Client: The site is a highly charged helical surface, so a binder must make up for the water it strips from those charges. The target is a VapC family toxin from a type II toxin-antitoxin system of a Candidatus Pacearchaeota archaeon.

Target sequence: MEIEMVFLDSSFIISYINKRDNNHNLALKIMAKILSGNYGRICLSDYVFSECATIFFKIFKDIKKTEIICRKLKEDMSFYIDKDIFEETFEIFIEQKNTKLSFVDCSIITLMRKNNINYLATFDKDFNEIDGIKVVS

Starting nanobody: QVQLVESGGGLVQAGGSLRLSCAASGFTRSLRYRAWYRQAPGKEREWVAAIGGGGSSTKYADSVKGRFTISRDNAKNTVYLQMNSLKPEDTAVYYCYVGALKEYWGQGTQVTVSA

Consultant: All structures and outcomes here are computational, coming from prediction rather than an assay. Numbering runs sequentially along each chain, not by an antibody scheme. Each trial is compared with the incumbent, the best design so far.

Client: The first trial puts isoleucine in place of Leu31 and serine in place of Tyr33 in the binder's CDR1, and proline in place of Tyr97 in CDR3. The starting design has no reliable pose, so its contacts are unknown. What is the predicted effect?

Consultant: Decline. The variant also lacks a reliable pose, so contacts cannot explain why.

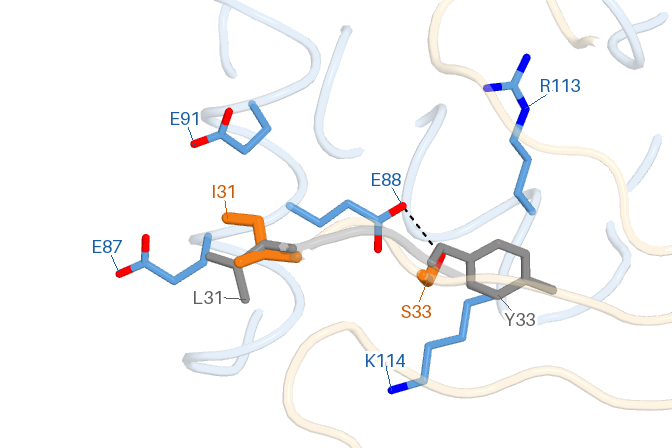
Serine in place of Tyr33 and isoleucine in place of Leu31, with old side chains gray, new ones orange, and target residues including Glu88 and Glu91 blue. Dashes in these pictures mark polar contacts in a single prediction; the discussion ignores those that don't recur across predictions.

Client: Is valine in place of Arg29 with phenylalanine in place of Leu31, both in CDR1, a predicted improvement?

Consultant: No, a step backward. Neither design settles convincingly on the target, and neither mutation can be singled out.

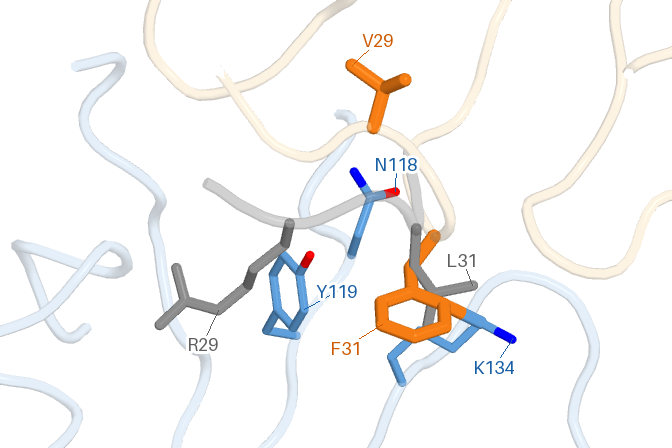
Phenylalanine in place of Leu31 and valine in place of Arg29, with target Asn118 and Tyr119, the old binder overlaid on the new pose.

Client: Summarise proline in place of Ala100 with threonine in place of Lys102, in CDR3.

Consultant: Reduced predicted binding. The placement remains uncertain, leaving no structural explanation.

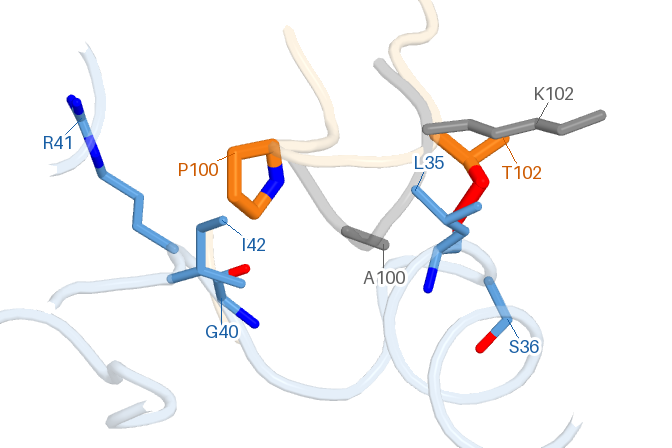
Proline in place of Ala100 and threonine in place of Lys102, with target Leu35 and Arg41, the old binder overlaid on the new pose.

Client: A verdict on proline in place of Ser57 in CDR2, plus phenylalanine in place of Tyr97 and arginine in place of Leu101 in CDR3?

Consultant: Decline, by prediction. There are still no trustworthy contacts to interpret, and the starting design remains the incumbent.

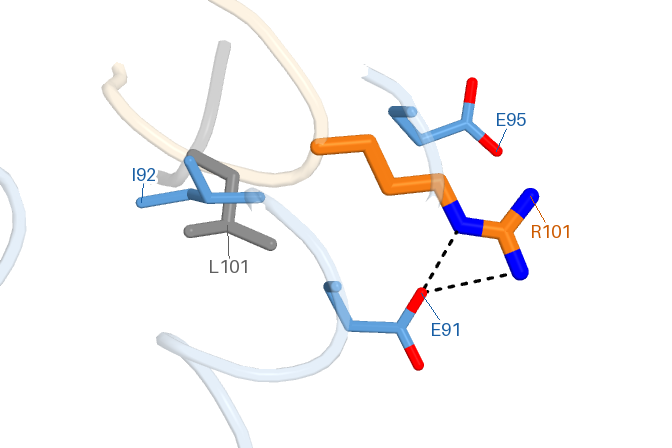
Arginine in place of binder Leu101, with target Glu91, Ile92 and Glu95, the old binder overlaid on the new pose.

Client: Is histidine in place of Arg32, in CDR1, expected to do better?

Consultant: Yes, an improvement, and it carries forward. A defined pose appears, with His32 lying against target Glu91 and Glu95 and hydrogen-bonding to the latter. That bond may help seat the loop, though it does not show that arginine is inherently unsuitable.

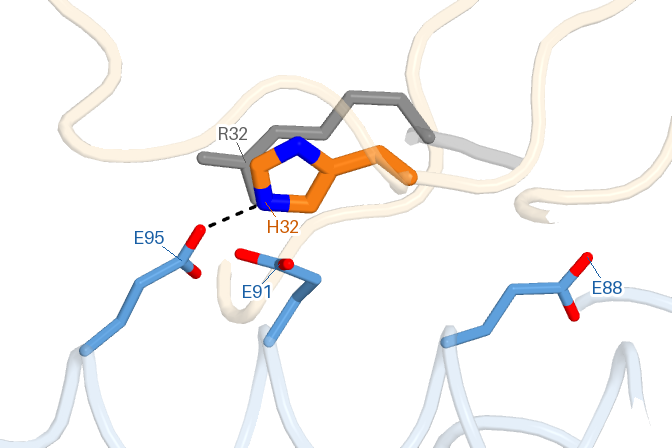
Histidine in place of Arg32, with target Glu88, Glu91 and Glu95.

Client: Glu103 in CDR3 rests against target Arg113. Summarise alanine in place of Glu103.

Consultant: Reduced binding is predicted, and the pose becomes uncertain. An acid beside that arginine plausibly helps hold this particular arrangement.

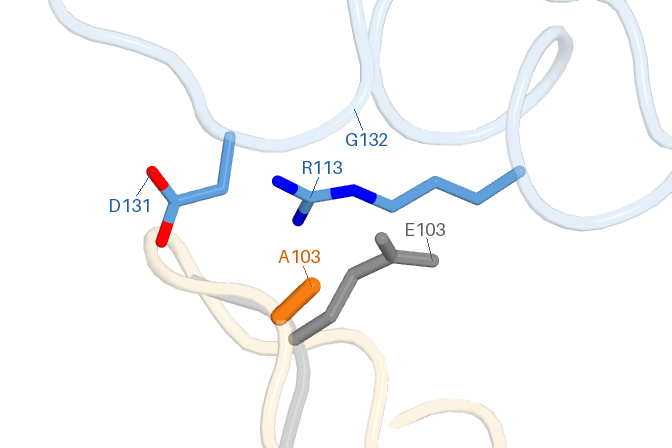
Alanine in place of Glu103, with target Arg113 and Asp131.

Client: Lys59 in CDR2 makes no lasting target contact. A verdict on tyrosine in place of Lys59?

Consultant: Decline. The modelled pose is no longer dependable, which the contacts do not explain.

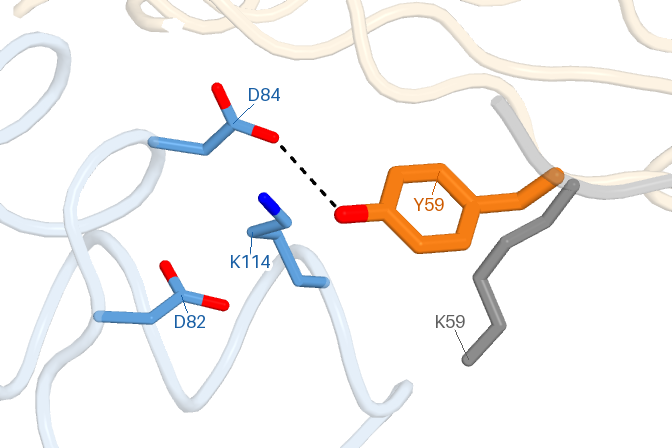
Tyrosine in place of Lys59, with target Asp82, Asp84 and Lys114.

Client: Now tyrosine in place of Lys59 comes with serine in place of Ala100, a CDR3 residue with a backbone hydrogen bond to target Arg113. Is that a predicted improvement?

Consultant: No, a large step backward, with no clear pose. Since the tyrosine alone costs less, serine seems to add harm, perhaps by disturbing the loop around that bond.

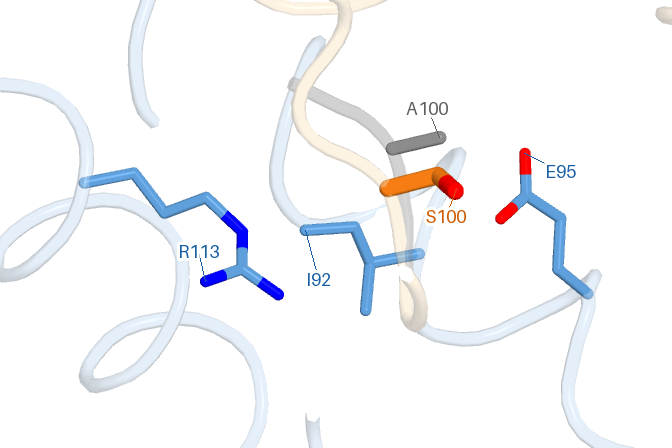
Serine in place of Ala100, with target Ile92, Glu95 and Arg113.

Client: Binder Tyr33 lies against target Glu88 and Lys114, while binder Gly99 grazes target Ile92 and Arg113. Summarise glutamine in place of Tyr33 with phenylalanine in place of Gly99.

Consultant: Greatly reduced predicted binding, without a settled pose. Lost aromatic packing at 33, crowding at 99, or both could be responsible.

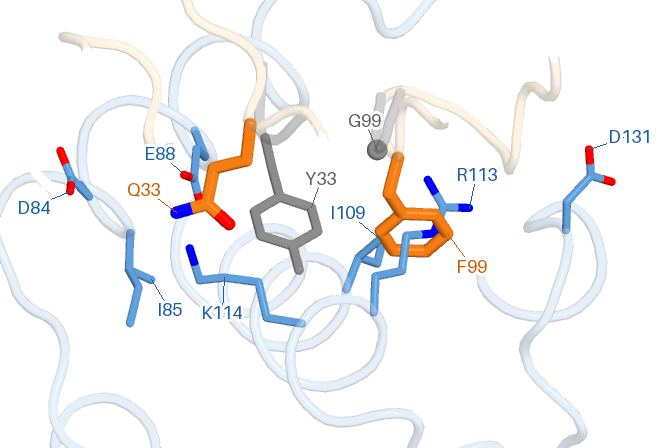
Glutamine in place of Tyr33 and phenylalanine in place of Gly99, overlaid on the earlier pose, with target Glu88, Arg113 and Lys114.

Client: Take proline in place of Gly99 with alanine in place of Glu103, changing the glycine near target Ile92 and the acid against target Arg113. In a word?

Consultant: Improvement, predicted to be large, and both mutations carry forward. The pose shifts, and Pro99 nestles against target Glu88, Glu91 and Ile92, while Ala103 only brushes target Arg113 and Asp131. Binder Tyr33 gains a hydrogen bond to target Asp84, and His32 loses its bond to target Glu95.

Because the alanine alone is unfavorable, proline probably drives the gain. Its ring may stiffen CDR3 while covering the isoleucine and the glutamates' hydrocarbon stems.

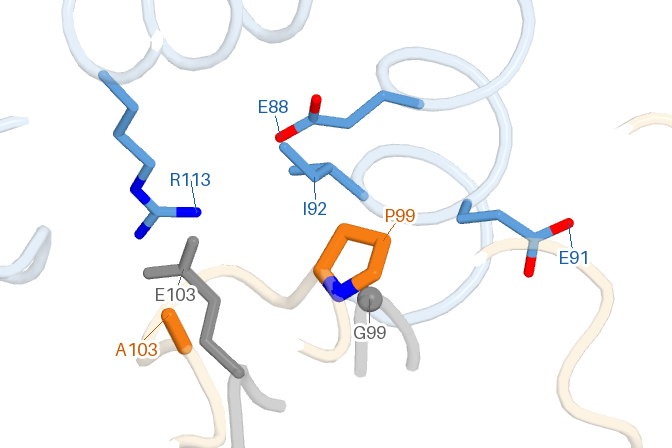
Proline in place of Gly99 and alanine in place of Glu103, with target Glu88, Glu91, Ile92 and Arg113, the old binder overlaid on the new pose.

Client: In this incumbent, His32 grazes target Glu91, Gly52 in CDR2 has no steady partner, and Lys59 forms a salt bridge with target Asp82 and leans on Asp84. Do arginine in place of His32, asparagine in place of Gly52 and tyrosine in place of Lys59 together improve the prediction?

Consultant: Yes, an improvement, and all three are kept. Arg32 forms salt bridges with target Glu91 and Glu95, Asn52 skims target Glu87, and Tyr59 rests on target Lys83 and Asp84. Binder Arg29 also gains a salt bridge to Glu95, while CDR3 loses contacts there.

Charge pairing is a plausible reason, but no mutation is isolated. Arg32 and Tyr59 each fare worse than the alternative in earlier trials, so their value seems to depend on the pose and accompanying mutations.

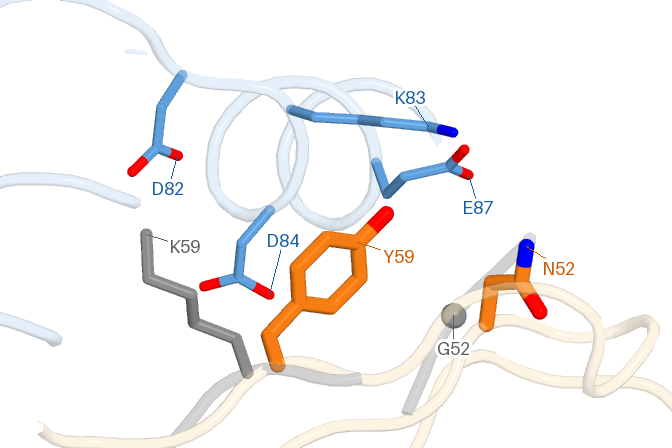
Tyrosine in place of Lys59 and asparagine in place of Gly52, with target Asp82, Lys83, Asp84 and Glu87.

Client: Binder Leu31 has no persistent target contact. Summarise arginine in place of Leu31.

Consultant: Essentially unaltered predicted binding, so the incumbent stays. The arginine finds no partner either, suggesting that extra positive charge does little unless it reaches an acid.

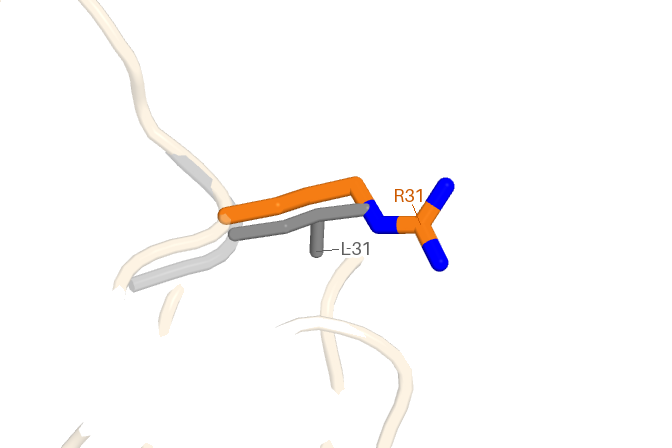
Arginine in place of Leu31, with no target residue near enough to draw.

Client: Binder Arg29 and Arg32 both pair with target Glu91 and Glu95, and Pro99 sits against target Glu88, Glu91 and Ile92. A verdict on threonine in place of Arg29, tyrosine in place of Arg32 and valine in place of Pro99?

Consultant: Decline, and a steep one in the prediction, with no reliable pose. Removing both positive charges and the proline's constraint probably undermines two loops at once, though their shares are unknown.

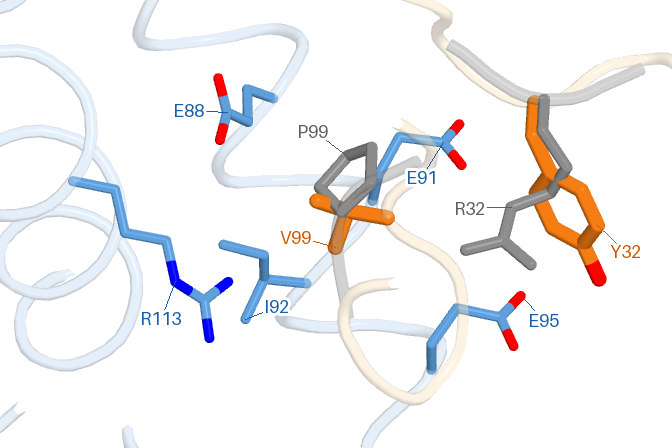
Valine in place of Pro99 and tyrosine in place of Arg32, overlaid on the earlier pose, with target Glu91, Ile92 and Glu95.

Client: Binder Leu101 nestles among target Ile92, Gln96, Thr99, Leu101 and Ile130, with a backbone hydrogen bond to Arg113. Is lysine in place of that Leu101, with leucine in place of the nearby Pro99, a predicted improvement?

Consultant: No, a large step backward, and the placement becomes uncertain. Burying a charge in that largely nonpolar patch is probably costly, but losing the proline may matter too.

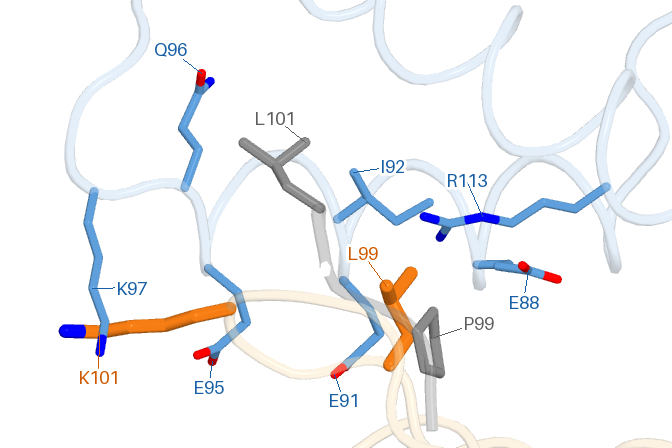
Lysine in place of binder Leu101 and leucine in place of Pro99, overlaid on the earlier pose, with target Ile92, Gln96 and Arg113.

Client: Binder Tyr33 hydrogen-bonds to target Asp84 and lies along Glu87, Glu88 and Glu91, while binder Ala100 keeps its backbone bond to target Arg113. Summarise asparagine in place of Tyr33 with histidine in place of Ala100.

Consultant: Sharply reduced binding is expected, with no dependable pose. Asparagine may be too short to replace the tyrosine, and histidine may crowd the loop. The two effects cannot be separated.

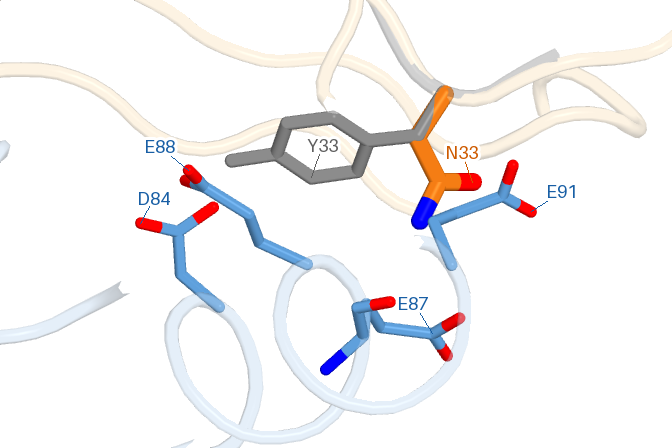
Asparagine in place of Tyr33, overlaid on the earlier pose, with target Asp84, Glu87, Glu88 and Glu91.

Client: Which design is best overall?

Consultant: The one with asparagine in place of Gly52, tyrosine in place of Lys59, proline in place of Gly99 and alanine in place of Glu103, with Arg32 restored. It is predicted to bind far better than the start, through a confidently modelled interface.

Final sequence: QVQLVESGGGLVQAGGSLRLSCAASGFTRSLRYRAWYRQAPGKEREWVAAINGGGSSTYYADSVKGRFTISRDNAKNTVYLQMNSLKPEDTAVYYCYVPALKAYWGQGTQVTVSA

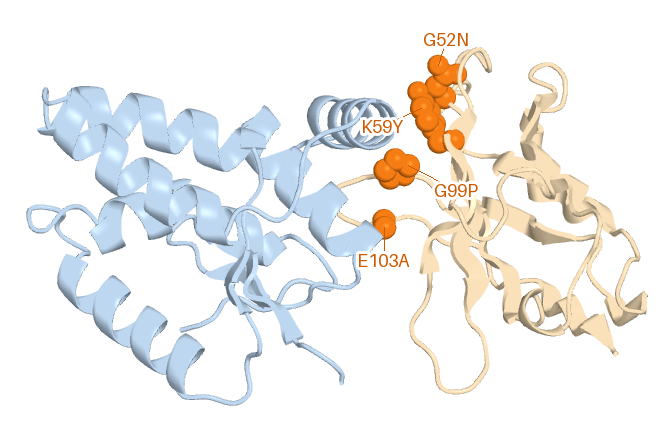
The whole final complex, target pale blue and binder pale orange, with side chains that differ from the start as orange spheres.

Client: What does this target want from a binder?

Consultant: The predictions favor arginines at binder positions 29 and 32 facing target Glu91 and Glu95, and a tyrosine at 33 lying along the acidic helix. In CDR3 they favor Tyr97 hydrogen-bonding to target Glu88 and Arg113, a compact proline at 99, a small alanine at 100 and a nonpolar leucine at 101, the last two making backbone bonds to Arg113. Binder Trp47 and Tyr59 add aromatic packing on target Asp84. Support is clearest for the proline, while the rest depends on modelled contacts and combined mutations.

The predictions argue against stripping the arginines, shrinking Tyr33, enlarging positions 99 or 100, or putting a charge at 101. They also favor judging each mutation in context, since one that hurts alone can belong to a better combination.